# Reshaping a minibinder for a mycobacterial ester cyclase

The target is a predicted ester cyclase from Mycobacterium, or possibly one domain of it.

Target sequence: MTVSCDIVRRHYDILNRAAWDEWSLLLEEDFLVHHASGAEVRGRADYIEGVKLYRASFPDLVVDVHRVIAQDCLLAADFVSRATFSADFLGISANGIRWQLAGMGFYRVEHNRLAEAWFVEDVTGWLNTLSQPSVAASSSAPRLMENTRENTRVRS

The starting binder is a helical miniprotein of 85 residues: MTLAEKLAIAVKVARSALELGPRAYFPAQVVLATLRDAANDADEDDEEYIILRDLAFNVTALARRDTPETRDRIRALIERWRRLQ

The site on the target spans strands (V33, H35, A39–V41), a loop at S37, a hydrophobic loop (F89–I92), and helices around D46–L53 and V123–S131. Every structure and binding effect described here is a computational prediction, not a measurement.

Each design modifies the current lead, which is initially the starting binder. Residues belong to the binder unless labelled as the target's.

## M1K/L32F

With M1K/L32F, predicted binding comes out much weaker than for the starting binder. At the N-terminus, lysine touches target S131, which methionine only grazed. In helix 2, leucine lay along target S37–A39, whereas phenylalanine reaches only S37. The rigid ring may fit poorly there, though either replacement could be responsible.

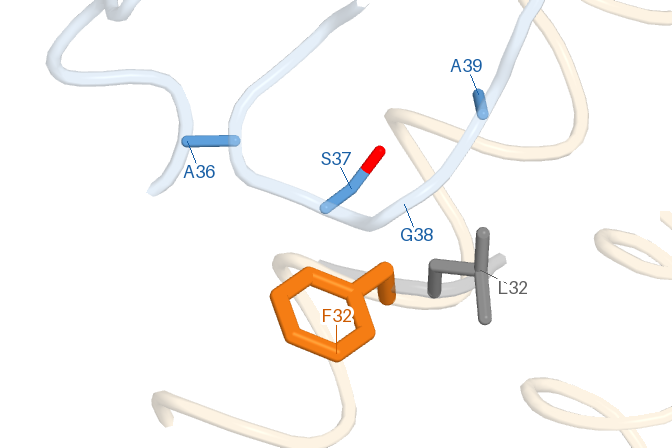
L32F beside target A36–A39, with the old side chain gray, the new one orange and target residues blue. Throughout, dashed lines are the polar contacts of just the one model drawn; the text goes by what most predictions agree on, which may be fewer bonds.

## P22K/R23S

After P22K/R23S, predicted affinity is higher. In helix 2, proline hardly reached target D46, but lysine forms a salt bridge with it. Serine hydrogen-bonds to the same aspartate and keeps arginine's contact with target E49. Both suit an acidic patch, and the pair becomes the current lead.

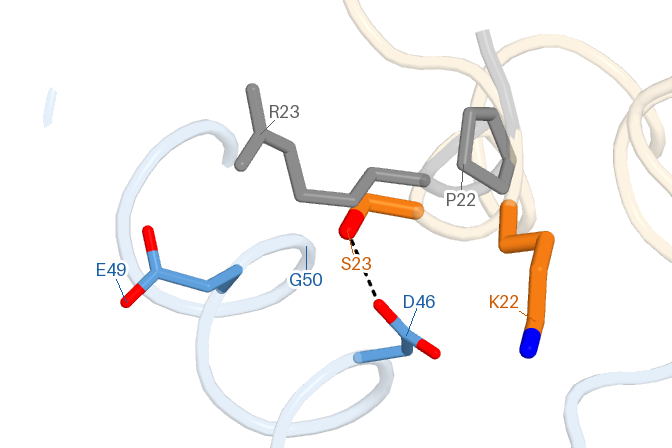
P22K and R23S near target D46, E49 and G50.

## L32K/A33S

Engineered into the current lead, L32K/A33S is predicted to loosen binding. Lysine keeps target S37 and G38 but loses A39, while serine meets target V123 as alanine did. K22 and S23 also lose their bonds to target D46.

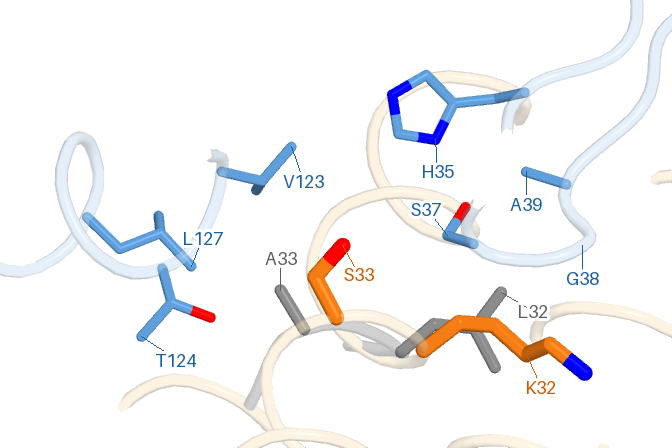
L32K and A33S with target S37–A39 and V123.

## A33S

With A33S alone, modelled binding is about equal to the current lead's. The small serine still rests against target V123. This points to L32K, alone or combined with serine, as the previous design's problem.

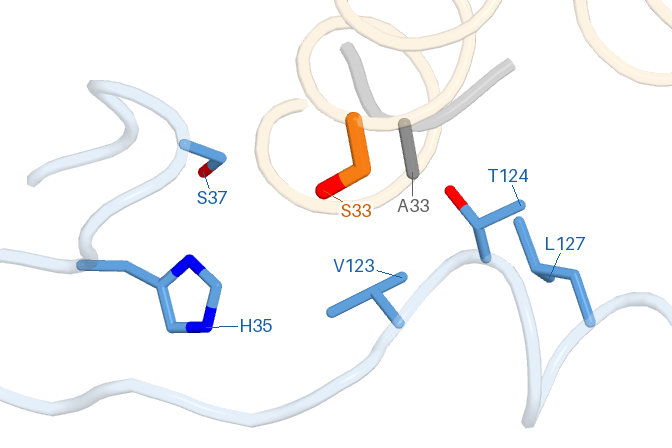
A33S near target V123, T124 and L127.

## P27F/R36F

After P27F/R36F, expected affinity is far lower. In helix 2, P27 sat against target L90 and R36 skimmed target A36 and S37. The variant has no reliable modelled placement, so contacts cannot say which ring is at fault.

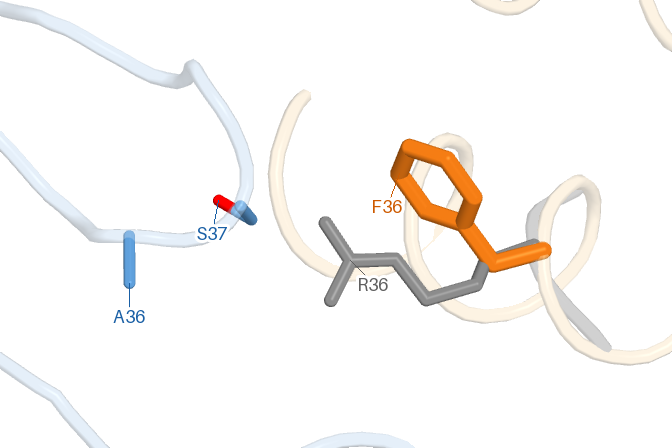
R36F, laid onto the earlier design's pose, beside target A36 and S37.

## K12Q/K22A

The K12Q/K22A replacements preserve predicted binding. In helix 1, glutamine leans on target G91 just as lysine did. Alanine gives up the salt bridge to target D46, suggesting that this charge pair is dispensable.

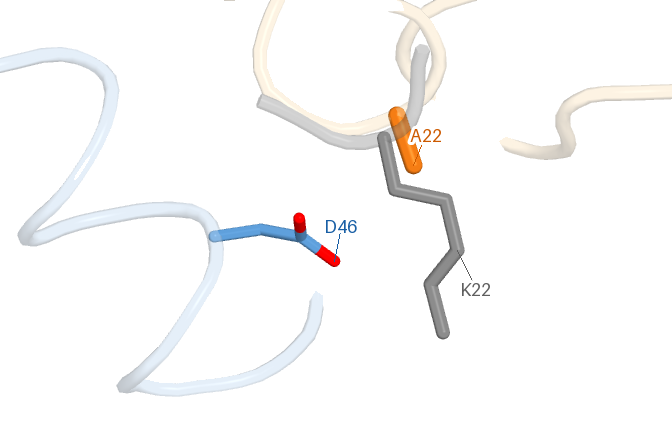
K22A opposite target D46.

## I9W/A33I

With I9W/A33I, computed binding is weaker than for the current lead. In helix 1, tryptophan extends beyond target I92 to L127, L130 and S131. Isoleucine at 33 keeps target V123 and adds L127, from which V30 loses contact. The larger side chains may crowd this hydrophobic patch.

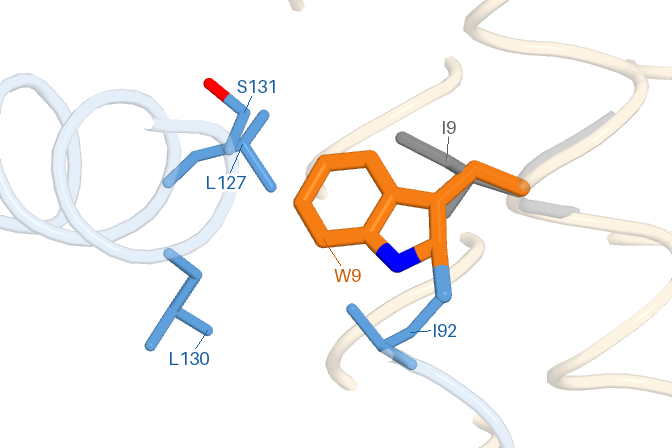
I9W among target I92, L127, L130 and S131.

## Q29V/A33S

After Q29V/A33S, predicted affinity is higher. In helix 2, glutamine touched target H35, and valine adds A39 and V123, while serine stays against V123. Since A33S alone made little difference, valine's compact, nonpolar side chain is the likely source of the gain. This becomes the current lead despite losing its bonds to target D46.

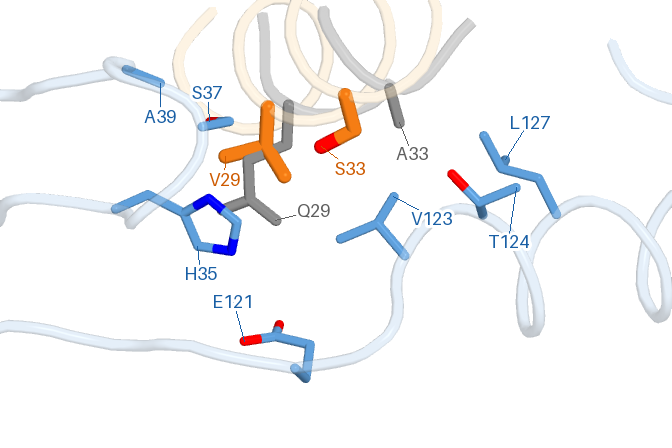
Q29V and A33S near target H35, A39 and V123.

## F26A/L32F

Introducing F26A/L32F loosens modelled binding sharply. In helix 2, F26 covered target G50, V51 and Y54, whereas alanine only brushes target F89 and L90, probably leaving a gap. Phenylalanine at 32 again retains only target S37, so the blame cannot be divided.

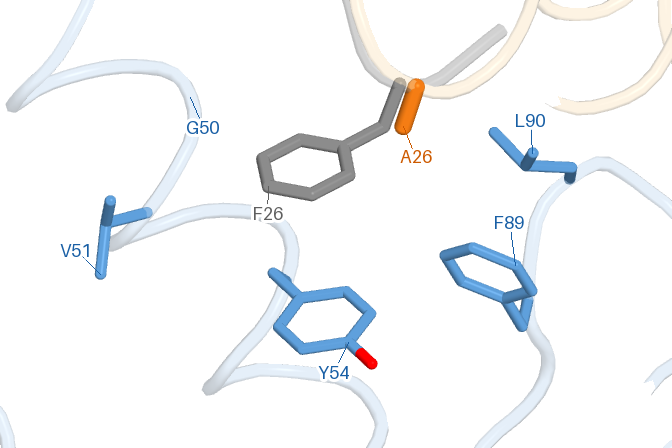
F26A with target G50, V51, Y54, F89 and L90.

## K12Y/S16T

With K12Y/S16T, predicted binding roughly matches the current lead's. Tyrosine keeps target G91 and adds L90. Further along helix 1, threonine loses serine's hydrogen bond to the backbone of target L90 and makes no lasting contact. Gain and loss may cancel.

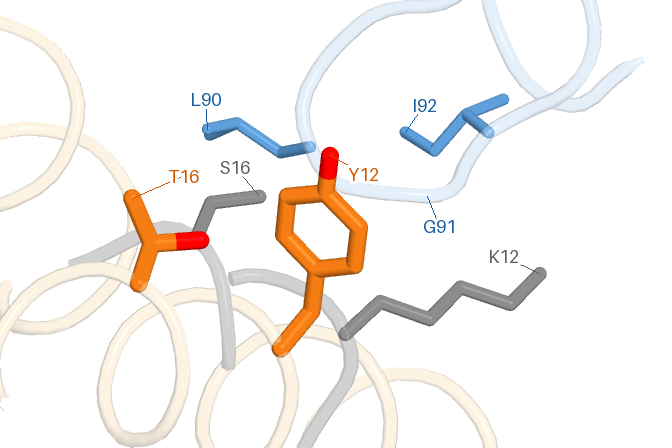
K12Y and S16T beside target L90–I92.

## I9F/K12P

After I9F/K12P, computed affinity is about the same. Phenylalanine settles against target I92, L127 and S131, where isoleucine was making only glancing contact. Proline keeps target G91, but it tends to strain helices, which might offset the added packing.

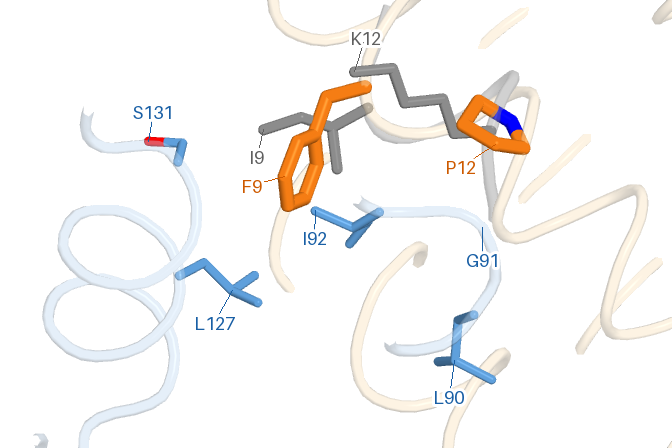
I9F and K12P with target L90–I92, L127 and S131.

## Y25H/F26L

The Y25H/F26L pair leaves expected binding essentially intact. In helix 2, tyrosine spanned target V33, H35 and A39–V41, while histidine keeps only V41. Leucine trades target G50 and V51 for L53 and retains Y54, so it may be hydrophobic enough to stand in for phenylalanine. The contacts do not explain why shrinking Y25's footprint is tolerated.

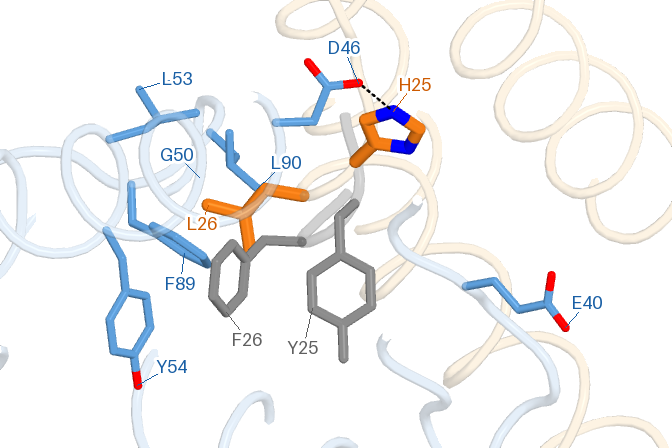
Y25H and F26L near target E40, G50, L53 and Y54.

## P27E/A28E

With P27E/A28E, modelled binding comes out level with the current lead. Glutamate at 27 takes over proline's contact with target L90, and its helix 2 neighbour leans on target A39, which alanine scarcely reached. Their charged tips can presumably stay in water.

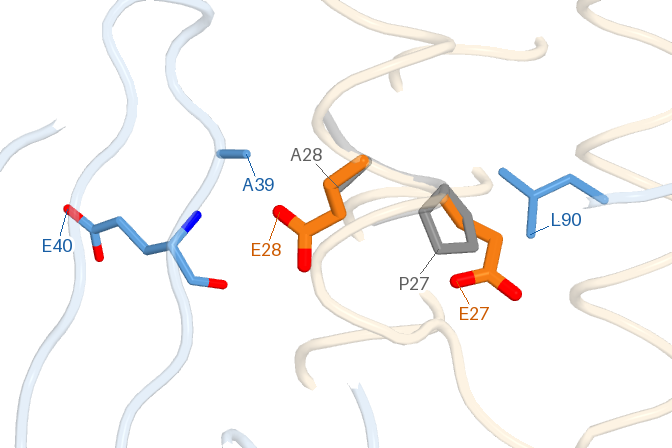
P27E and A28E with target A39, E40 and L90.

## S23D/L32M

After S23D/L32M, predicted affinity is lower. Serine lay at the fringe of the acidic patch, and aspartate puts a negative charge close to target D46. Methionine loses leucine's contacts with target G38 and A39. Repulsion and poorer packing could both contribute.

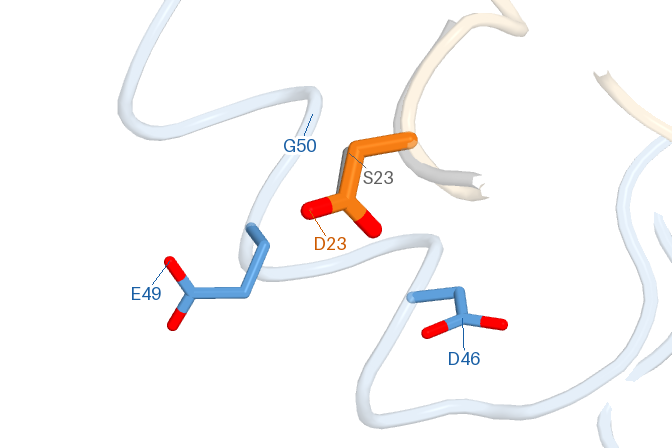
S23D facing target D46, E49 and G50.

## S23A/R36D

Built into the current lead, S23A/R36D preserves computed binding. Alanine, like serine, only skims target D46, E49 and G50. Aspartate loses arginine's contact with target S37 and its hydrogen bond to the backbone of target A36. Neither original side chain appears essential.

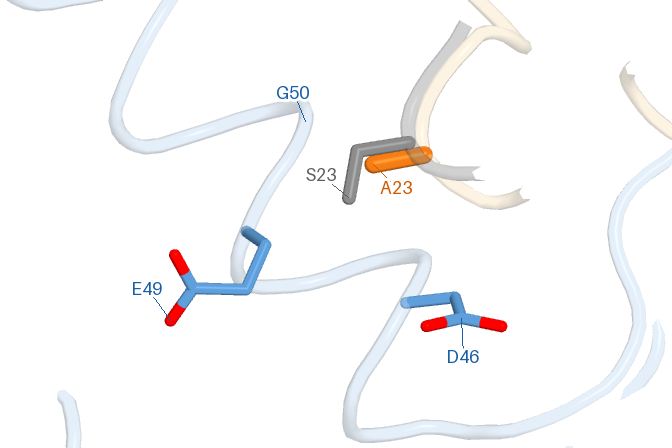
S23A facing target D46, E49 and G50.

## P27A/L32K

With P27A/L32K, predicted binding is about equal to the current lead's. Alanine maintains the contact with target L90. Lysine again keeps target S37 and G38 while losing A39, so its earlier apparent cost seems to depend on the surrounding sequence.

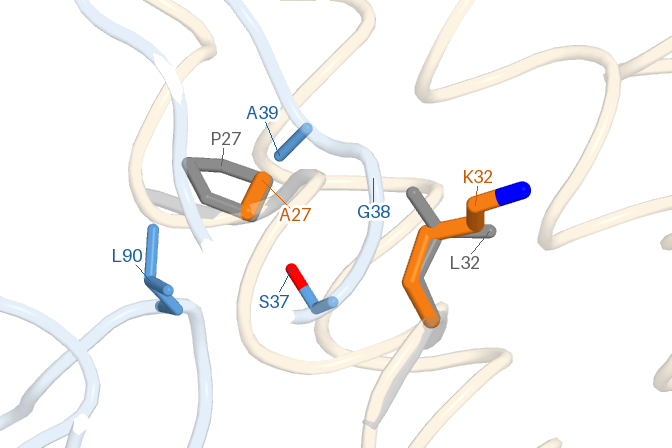
P27A and L32K with target L90 and S37–A39.

## K6Y

After K6Y, expected affinity is higher, making this the current lead. Neither lysine nor tyrosine at this helix 1 position has a steady target contact, so the effect is presumably indirect. The binder shifts: M1, I9 and K22 gain contacts with target N128, I92 and D46 respectively, while L20 leaves target L53 and Y25 leaves target V33 and H35.

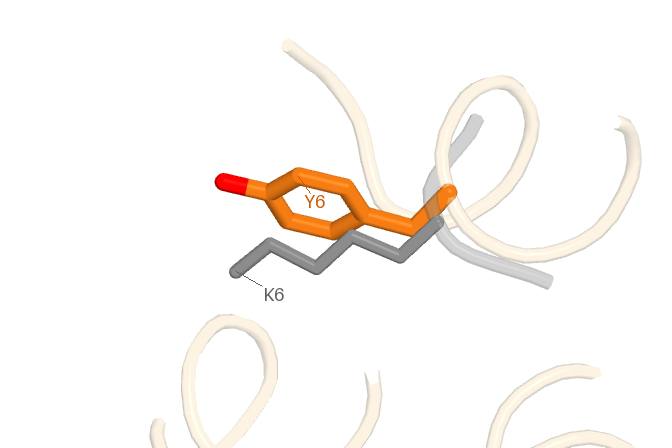
K6Y, with no target residue close enough to be drawn.

## M1R/K12Q

Adding M1R/K12Q loosens predicted binding. Methionine rested on target N128 and S131, which arginine hardly reaches. Glutamine keeps target G91 and was tolerated earlier, so the N-terminal replacement is the likelier cause.

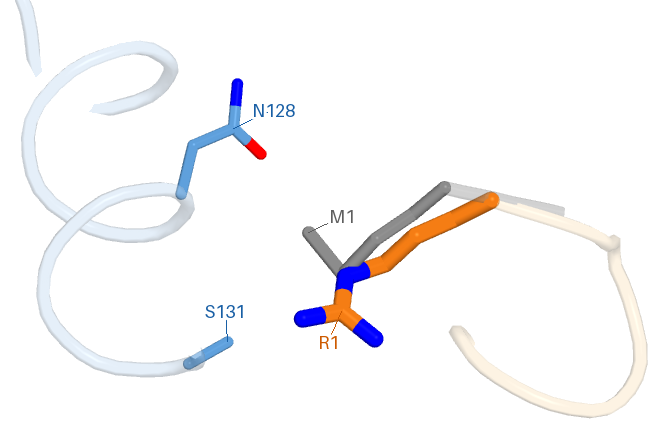
M1R near target N128 and S131.

## The resulting binder

The best design carries K6Y/P22K/R23S/Q29V/A33S. It is predicted to bind far more strongly than the starting binder, with a confidently modelled interface.

Final sequence: MTLAEYLAIAVKVARSALELGKSAYFPAVVVLSTLRDAANDADEDDEEYIILRDLAFNVTALARRDTPETRDRIRALIERWRRLQ

In its model, helix 2 sits differently. F26 occupies the strand patch that Y25 once covered, S33 meets target S37, and V31, T34 and L35 gather around target L127.

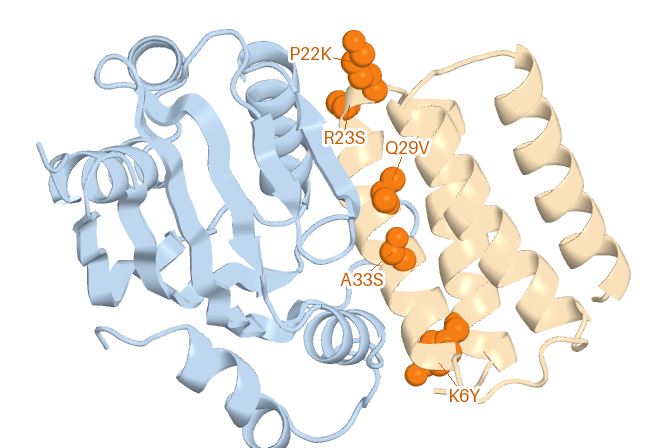
The final complex, with the target pale blue, the binder pale orange and side chains that differ from the start as orange spheres.

## What this target wants

The predictions favor a largely nonpolar helix 2 face: a sizeable hydrophobic residue at 26, compact valine at 29, and V30, V31, T34 and L35 against the target's V123–L127 stretch. I9, V13, S16 and P27 hold the target's L90–I92 loop, while position 12 accepts varied side chains.

Near target D46, they favor lysine or alanine at 22 and a small, neutral residue at 23. They also favor keeping M1 and L32, and placing tyrosine at 6, away from the interface.

The choices to avoid were mostly tested in pairs, so they remain suspects: a basic residue at 1, aspartate at 23, alanine at 26, phenylalanine or methionine at 32, and the bulky combinations I9W/A33I and P27F/R36F.